Reshaping an antibody interface against a copper chaperone

A histidine sits between the two cysteines of the metal-binding motif in this copper chaperone from Alcaligenaceae, offering a ring for both packing and hydrogen bonding. The binder is an antibody Fv directed at this motif and the surface around it.

Target sequence: MSIEFTVPDMTCGHCVATITKAVQGVAPQATVTTELSSHRVTVEGTNDADTVRRAIVDAGYEVAA

Starting design: VH: QVQLVQSGAEVKKPGASVKVSCKASGYTFTNFMIHWVRQAPGQGLEWMGRILSNADITKYAPRLQDRVTMTRDTSTSTVYMELSSLRSEDTAVYYCAREDGEDDEKFYWGQGTTVTVSS VL: DVVMTQSPLSLPVTLGQPASISCKSSQSSPLFDDLTDVNWFQQRPGQSPRRLIYEVSKRDSGVPDRFSGSGSGTDFTLKISRVEAEDVGVYYCMQMTPLPYTFGQGTRLEIK

Folding the sequences together gives this model.
């Protein structure tokens, strides 16, 4: 149902915008929710975690295990 | 009240290395991205890379990635940029800059550090 | 790398008159239709840069409202509605949406 990532270098609003756009580019119907204080990205509406992770990495951000 | 204070000017010979420090104060050091930007005399700005202040997460400009290393020391609220194999073209003012964060939407710059590379 | 091209490179302006600086990107990112984080910086003579605008049109805190940013696609603009003497300096656009981040070559604003 939902997939969660920790993105340590997501620290500000421009990071959130970039990551959200990258995820929606590979999962257009997904809902992206972010929490800057915990560096958490939650993605609902897809079960393809590997594709979403790669989209975040390709946007220039690190995804922790 | 936020301040980024950089180390003093350096004069180096070609082939040497330089390490510039950037000490942050006036805010909680962690969870901010620090950028390094340089400006050759009479020239524009060049982005060199960025480092997350509380982890070894760095991204470097591809033109410099073989020669630049950015590190941090959270106990002293300091980031470092080291550039090796210096050339005369590396003569520039080197700036650190703190990117905005969740509760602080302002971008701050250090005062700059002049590095001169001459034979 | 995305190349950001500014025009004009030299901008003499009469005090109290508007000024406009253009910044054009060489391409949109393949991952993004438009650049989403285009920034504008001011560098006064002998000083460090100062951010004026982020995310195309958002004004940094403490920046006077006579500064505004706009644009989409590959075309971005910084406007100063009424130039004041303190506005003398070099203005840079910068894109932060994809790596590596890149600056325009700068526009020198002078009072004529």
């Amino acid at each position: 149902m939902s997939i969660e990532f920790t993105v340590p270098d997501m620290t500000c609003g421009h990071c959130v915008a970039t990551i959200t756009k990258a995820v929606q580019g590979v999962a257009p119907q997904a809902t992206v929710t972010t929490e800057l204080s915990s560096h958490r990205v939650t993605v609902e509406g897809t079960n393809d975690a590997d594709t979403v992770r790669r989209a975040i990495v390709d946007a220039g951000y690190e995804v922790a295990a | 009240q936020v301040q980024l204070v950089q180390s003093g000017a350096e004069v180096k010979k070609p082939g040497a290395s330089v390490k510039v420090s950037c000490k942050a104060s006036g805010y909680t050091f962690t969870n901010f991205m620090i950028h390094w930007v340089r400006q050759a005399p009479g020239q524009g700005l060049e982005w060199m890379g960025r480092i997350l202040s509380n982890a070894d997460i760095t991204k470097y400009a591809p033109r410099l990635q073989d020669r630049v290393t950015m590190t941090r020391d959270t106990s002293t609220s300091t980031v470092y940029m080291e550039l090796s194999s210096l050339r005369s073209e590396d003569t520039a003012v080197y700036y650190c800059a703190r990117e905005d964060g969740e509760d602080d939407e302002k971008f701050y710059w250090g005062q700059g550090t002049t590095v001169t590379v001459s034979s | 790398d995305v190349v950001m091209t500014q025009s004009p490179l030299s901008l003499p302006v009469t005090l109290g008159q508007p000024a406009s600086i253009s910044c054009k990107s060489s391409q949109s990112s393949p991952l993004f239709d438009d650049l989403t984080d285009v920034n504008w910086f001011q560098q006064r003579p002998g000083q460090s840069p100062r951010r004026l605008i982020y995310e195309v049109s958002k004004r940094d805190s403490g920046v006077p409202d006579r500064f505004s940013g706009s644009g989409s696609g590959t075309d971005f603009t910084l406007k100063i509605s009424r130039v004041e003497a303190e506005d003398v300096g070099v203005y840079y656009c910068m894109q932060m949406t994809p790596l590596p981040y890149t600056f325009g070559q700068g526009t020198r604003l002078e009072i004529k």

Every structure here is predicted, and every verdict on binding is computed from those models rather than measured. Binder residues are marked HC (heavy chain) or LC (light chain), and unmarked residues belong to the target. Numbering is sequential along each chain and follows no antibody scheme.

In the starting model, HC Glu99 and LC Asp37 hydrogen-bond to the target's His14. HC Arg50 forms a salt bridge with Asp9, and HC Lys59 forms another with Glu62. HC Met33, HC Leu52 and HC Ile57 cover the loop around Asp9, while CDR-L1 meets the helix bearing Thr18 and Lys21. Each step is built on and compared with the current lead, initially this design.

Step 1 makes the swap HC Ala55Leu in CDR-H2, where alanine has no lasting contact with the target. The swap is predicted to be neutral. Leucine only grazes Pro8, probably burying too little surface to matter.

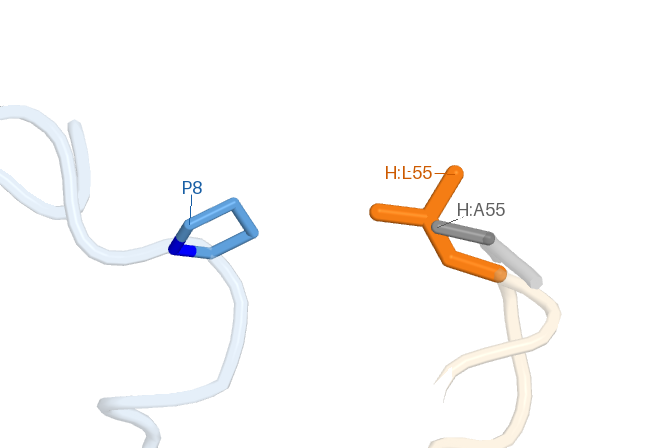
HC Ala55Leu is shown near Pro8, with the old side chain in gray, the new one in orange and the target in blue. These views use one predicted model apiece and draw its polar contacts as dashes; only those that persist from model to model count as bonds in the text.

In step 2, LC Phe32Met replaces a CDR-L1 ring that rests on Thr18. The modelled interface holds steady, as does the lead. Methionine lies against both Thr18 and Lys21, suggesting that a flexible nonpolar chain can stand in for the ring.

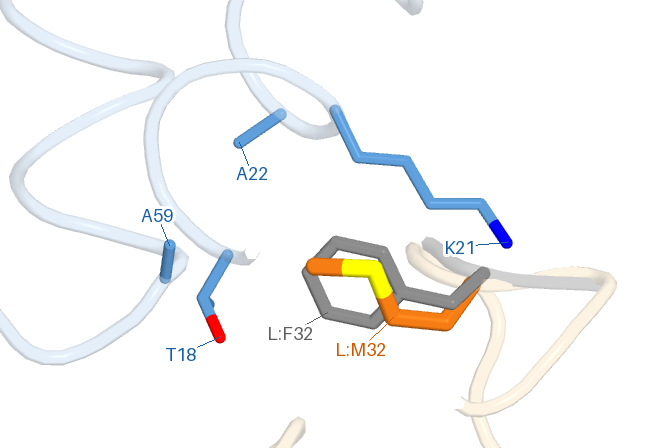
LC Phe32Met is shown with Thr18, Lys21, Ala22 and Ala59.

Step 3 combines HC Gly101Gln + LC Phe32Gly + LC Tyr101Arg. The CDR-H3 glycine brushes Thr11 and Cys12, the phenylalanine rests on Thr18, and the CDR-L3 tyrosine lightly touches His14 and Tyr61. The modelled interface deteriorates severely, and the binder can no longer be placed reliably. Crowding near Cys12 or the loss of aromatic rings could be responsible, but the swaps cannot be judged separately.

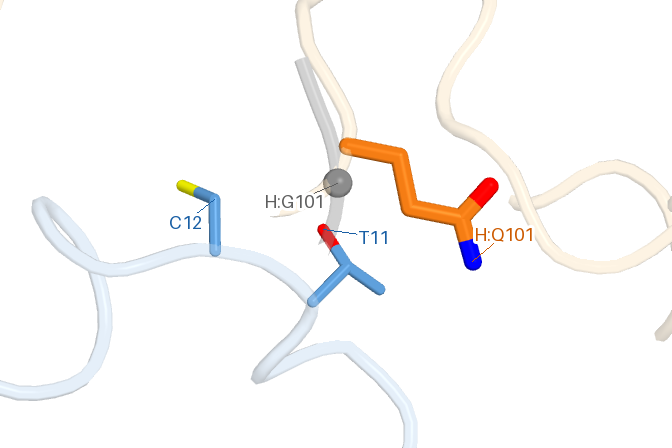
HC Gly101Gln is shown with Thr11 and Cys12.

Step 4, LC Phe32Tyr, adds a hydroxyl to the ring on Thr18. The prediction is neutral, and phenylalanine stays. Tyrosine contacts Lys21 and Ala22 instead, while the backbone of LC Asp34 loses its hydrogen bond to Lys21. The gains and losses may roughly cancel.

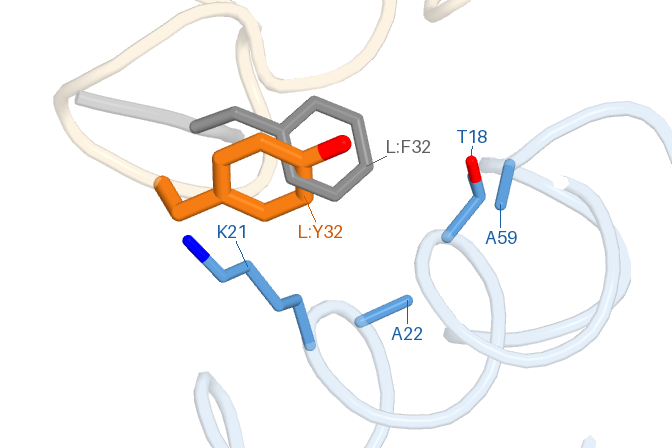
LC Phe32Tyr appears beside Thr18, Lys21, Ala22 and Ala59.

Step 5 reverses a charge in CDR-H3 with HC Asp100Arg, where aspartate skims Thr11 and Cys12. This is predicted to be neutral and is not kept. Arginine packs against Cys12, but HC Asn31 loses a hydrogen bond to His39 and HC Glu102 leaves Leu36, perhaps offsetting the gain.

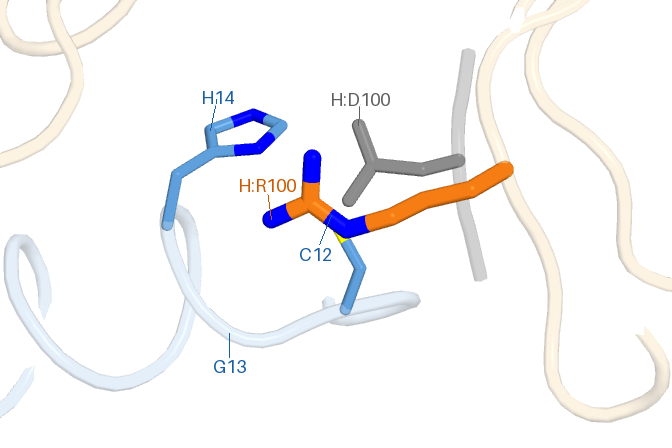
HC Asp100Arg is shown with Cys12, Gly13 and His14.

In step 6, LC Asp37Ser shortens a CDR-L1 residue that both touches His14 and hydrogen-bonds to it. The modelled interface fares about the same, so the lead stands. Serine keeps the packing without the bond, which suggests that this particular bond contributes little on balance.

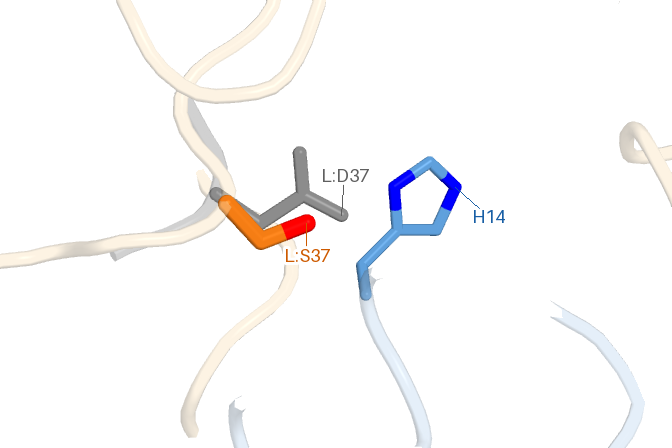
LC Asp37Ser appears beside His14.

Step 7 introduces HC Phe29Ser in CDR-H1, where phenylalanine makes no consistent target contact. The swap is predicted to be beneficial, and this design becomes the current lead. Serine does not engage the target either, so direct contacts do not explain the gain. Removing a bulky ring may let the loop settle differently.

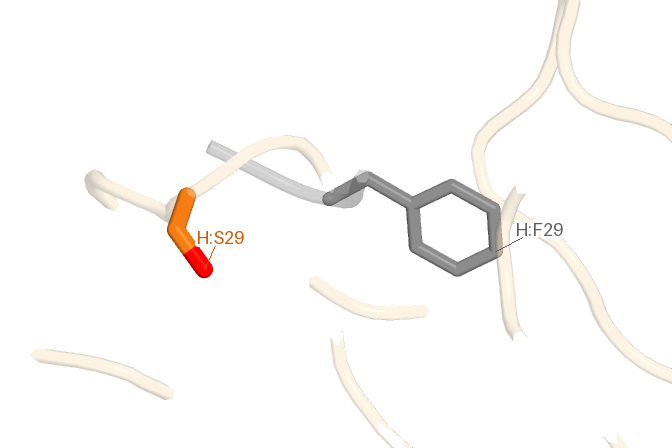
HC Phe29Ser is shown with the old binder laid onto the new pose and no target residue near enough to draw.

Step 8 applies LC Phe32Leu + LC Asp34Glu + LC Leu99Asn. In the current lead, the phenylalanine lies on Thr18 and Ala59, the aspartate grazes Lys21, and the CDR-L3 leucine covers Gly60. The combination is predicted to be deleterious. The new leucine packs against Lys21 and the glutamate forms a salt bridge with it, but asparagine loses hold of Gly60. Glycine leaves its backbone open to close packing, so losing that nonpolar cover is a plausible cost, although this step does not isolate it.

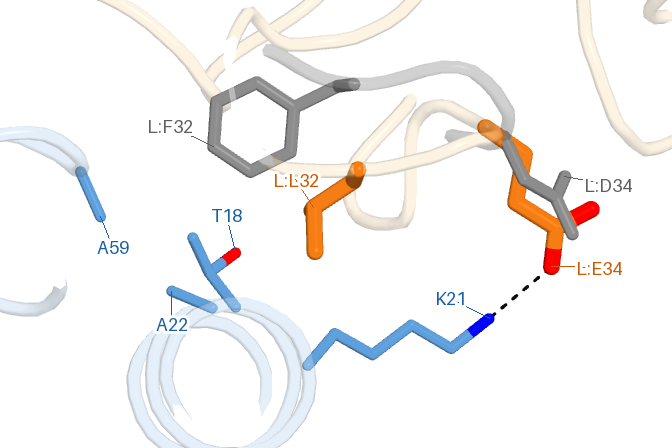
LC Phe32Leu + LC Asp34Glu are shown with Thr18, Lys21, Ala22 and Ala59.

Step 9 brings together HC Leu52Lys + LC Thr36Tyr + LC Tyr101Leu. The CDR-H2 leucine sits on Pro8 and Asp9, the CDR-L1 threonine meets Lys21, and the tyrosine brushes His14 and Tyr61. The predicted effect is strongly deleterious. No dependable arrangement of the complex emerges, so there are no new contacts to show which swap is at fault.

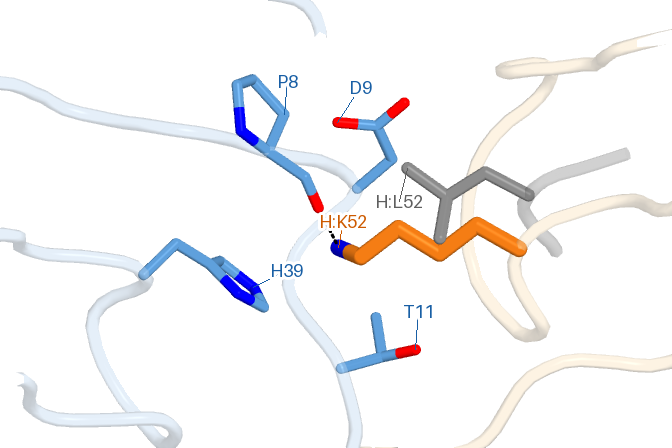
HC Leu52Lys appears with Pro8, Asp9, Thr11 and His39.

Step 10 repeats HC Ala55Leu, now alongside HC Ser29, with the alanine still making no stable contact. Again the prediction is neutral, and the lead is unchanged. Leucine does pack against Pro8 this time, but the contact seems to add little by itself.

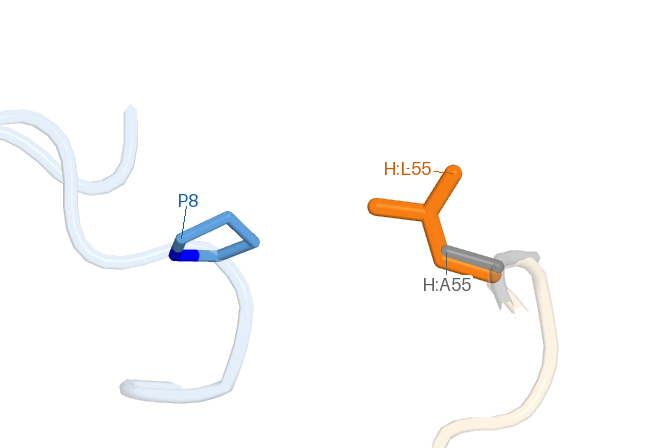
HC Ala55Leu is shown beside Pro8.

In step 11, LC Thr36Ser removes a methyl group from the residue resting on Lys21. The modelled interface is neither better nor worse, and threonine stays. Serine only skims Ala17, Thr18 and Lys21, implying that close packing here is dispensable.

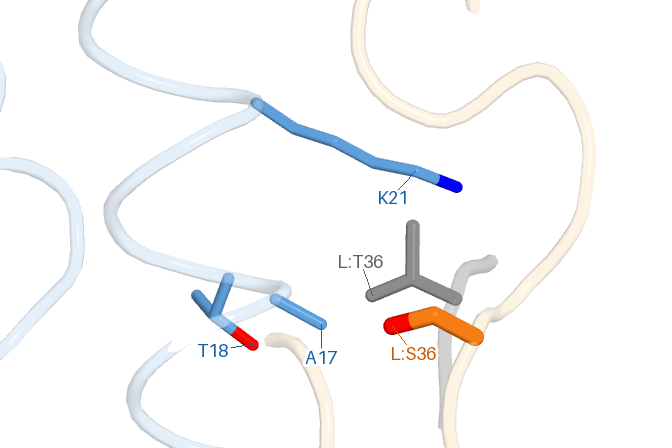
LC Thr36Ser is shown with Ala17, Thr18 and Lys21.

Step 12, HC Met33Tyr, changes a CDR-H1 side chain that lies against Asp9. The modelled interface deteriorates. Tyrosine keeps that contact and adds a hydrogen bond to the Asp9 backbone, but HC Glu99 loses its packing against Cys12. The rigid ring may fit this space less well than methionine, at a cost the new bond cannot repay.

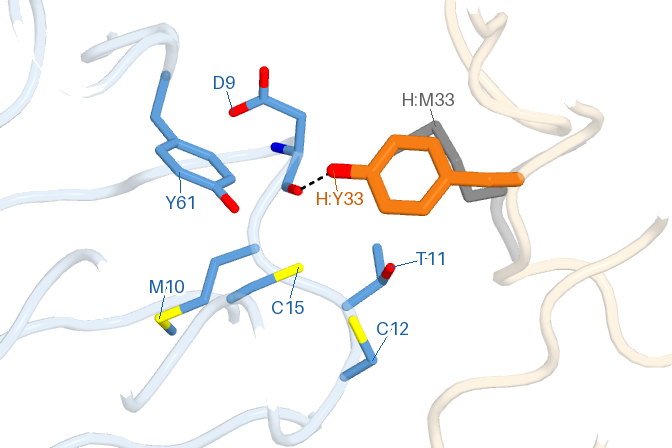
HC Met33Tyr appears among Asp9, Met10, Thr11, Cys12, Cys15 and Tyr61.

Step 13 makes the swap LC Tyr101Thr, replacing the ring that lightly touches His14 and Tyr61. It is predicted to be deleterious. Threonine has no persistent target contact, although LC Phe32 gains one with Ala22. The tyrosine may help shape the binding surface around His14, which would also fit the outcomes of steps 3 and 9.

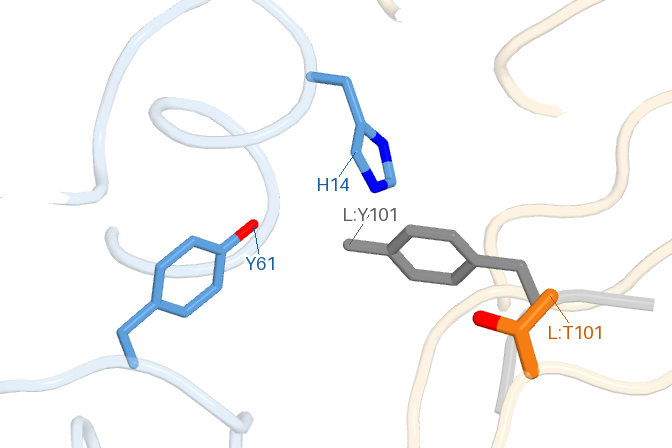
LC Tyr101Thr is shown with His14 and Tyr61.

In step 14, HC Met33Ala trims the side chain on Asp9 to a methyl group. The modelled interface deteriorates sharply, leaving no trustworthy placement of the binder. Read with step 12, this suggests a space that needs filling, and that flexible methionine fills better than a ring.

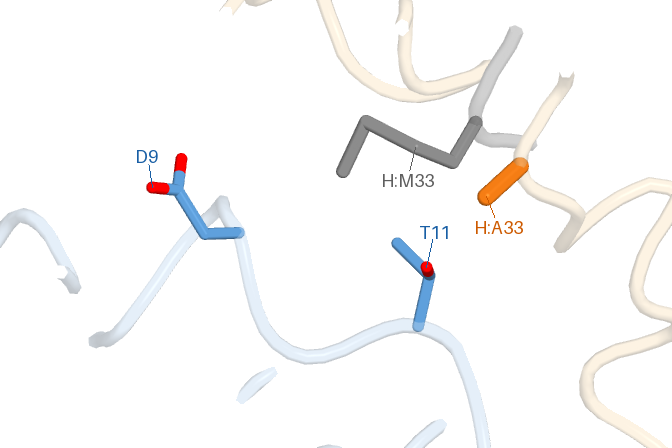
HC Met33Ala appears beside Asp9 and Thr11.

Step 15, LC Thr36Asp, puts a negative charge where threonine meets Lys21. The swap is predicted to be neutral and is not carried forward. Aspartate forms a salt bridge with the lysine, but the attraction may do little more than repay the cost of drawing both charges away from water.

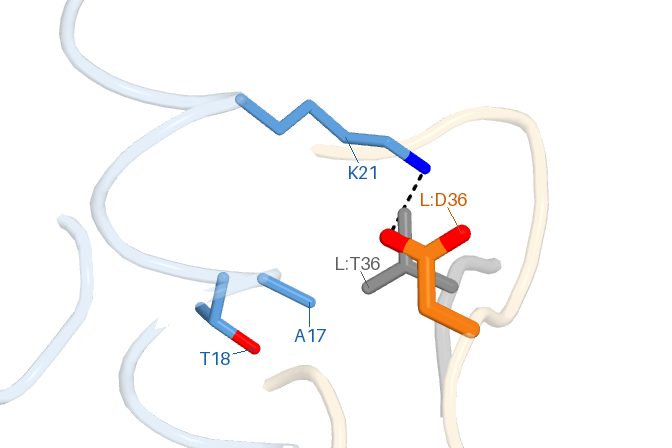
LC Thr36Asp is shown with Ala17, Thr18 and Lys21.

Step 16 introduces HC Glu105Trp in CDR-H3, where glutamate hydrogen-bonds to the backbone of Gly13. The predicted effect is deleterious. Tryptophan lies against Cys12 and Gly13, and LC Leu31 gains a contact with Ala59. The extra packing apparently fails to make up for the lost bond or the added bulk.

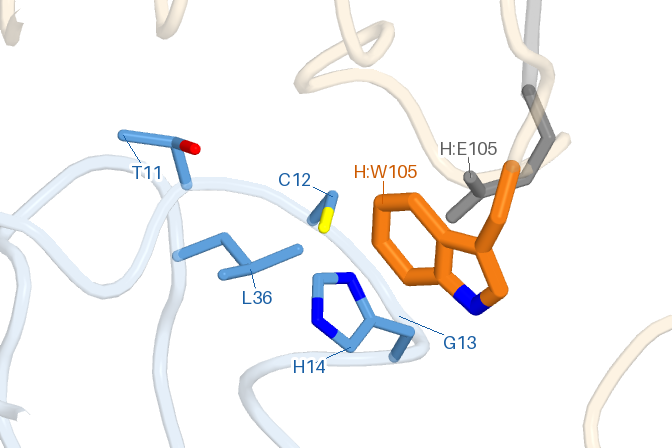
HC Glu105Trp appears with Thr11, Cys12, Gly13, His14 and Leu36.

Step 17 combines HC Leu52Ala + HC Ala55Leu + LC Leu31Tyr. HC Leu52 covers Pro8 and Asp9, whereas HC Ala55 and the CDR-L1 residue LC Leu31 have no stable contacts. The modelled interface improves greatly, and all three swaps enter the current lead. HC Ala52 still meets Asp9, HC Leu55 grazes Pro8, and LC Tyr31 reaches the nonpolar side chain of Val26 on the helix.

Contacts also shift elsewhere. HC Phe32 gains a backbone-to-backbone hydrogen bond with Thr11, and HC Asn31 trades its bond to His39 for one to the Leu36 backbone while packing against Thr11. HC Glu99 loses its bond to His14, and LC Phe32 leaves Thr18. A smaller residue at HC 52 may let CDR-H1 settle against the target loop while the tyrosine extends the interface. No single swap can take the credit, however, and the only one tried alone, HC Ala55Leu, is predicted to be neutral.

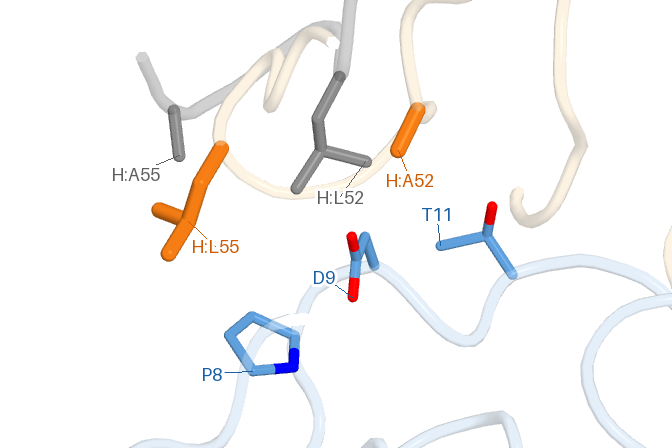
HC Leu52Ala + HC Ala55Leu are shown with Pro8, Asp9 and Thr11.

The best design overall carries HC Phe29Ser + HC Leu52Ala + HC Ala55Leu + LC Leu31Tyr. Its interface is modelled with confidence and is predicted to be far better than the starting one.

Final design: VH: QVQLVQSGAEVKKPGASVKVSCKASGYTSTNFMIHWVRQAPGQGLEWMGRIASNLDITKYAPRLQDRVTMTRDTSTSTVYMELSSLRSEDTAVYYCAREDGEDDEKFYWGQGTTVTVSS VL: DVVMTQSPLSLPVTLGQPASISCKSSQSSPYFDDLTDVNWFQQRPGQSPRRLIYEVSKRDSGVPDRFSGSGSGTDFTLKISRVEAEDVGVYYCMQMTPLPYTFGQGTRLEIK

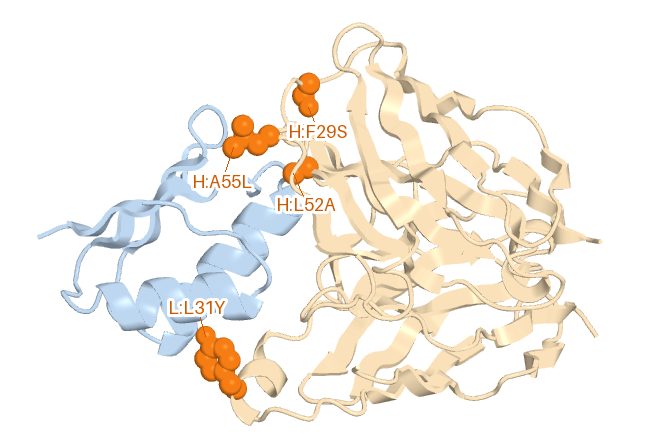
The whole final complex is shown with the target in pale blue, the binder in pale orange and the side chains that differ from the start as orange spheres.

The predictions favor a binder that fits closely along the target loop from Pro8 to Cys12. In the best model, HC Phe32 bonds to Thr11 through its backbone, flexible HC Met33 lies on Cys12, polar HC Asn54 bonds to His39 and the Pro8 backbone, and nonpolar HC Ile57 covers Pro8 and Asp9. The positive side chains of HC Arg50 and HC Lys59 pair with Asp9 and Glu62, although neither is varied here. HC Glu99, LC Asp37 and LC Met96 surround His14, and LC Leu99 covers Gly60. The models also prefer serine to phenylalanine at HC 29, keep tyrosine at LC 101, and favor a small HC 52 as part of a set with leucine at HC 55 and tyrosine at LC 31.

They disfavor a tiny or aromatic residue at HC 33, tryptophan at HC 105 and loss of the ring at LC 101. Near Lys21, LC 32 accepts other large side chains and LC 36 other small polar ones, but even a new salt bridge there brings no predicted gain in binding.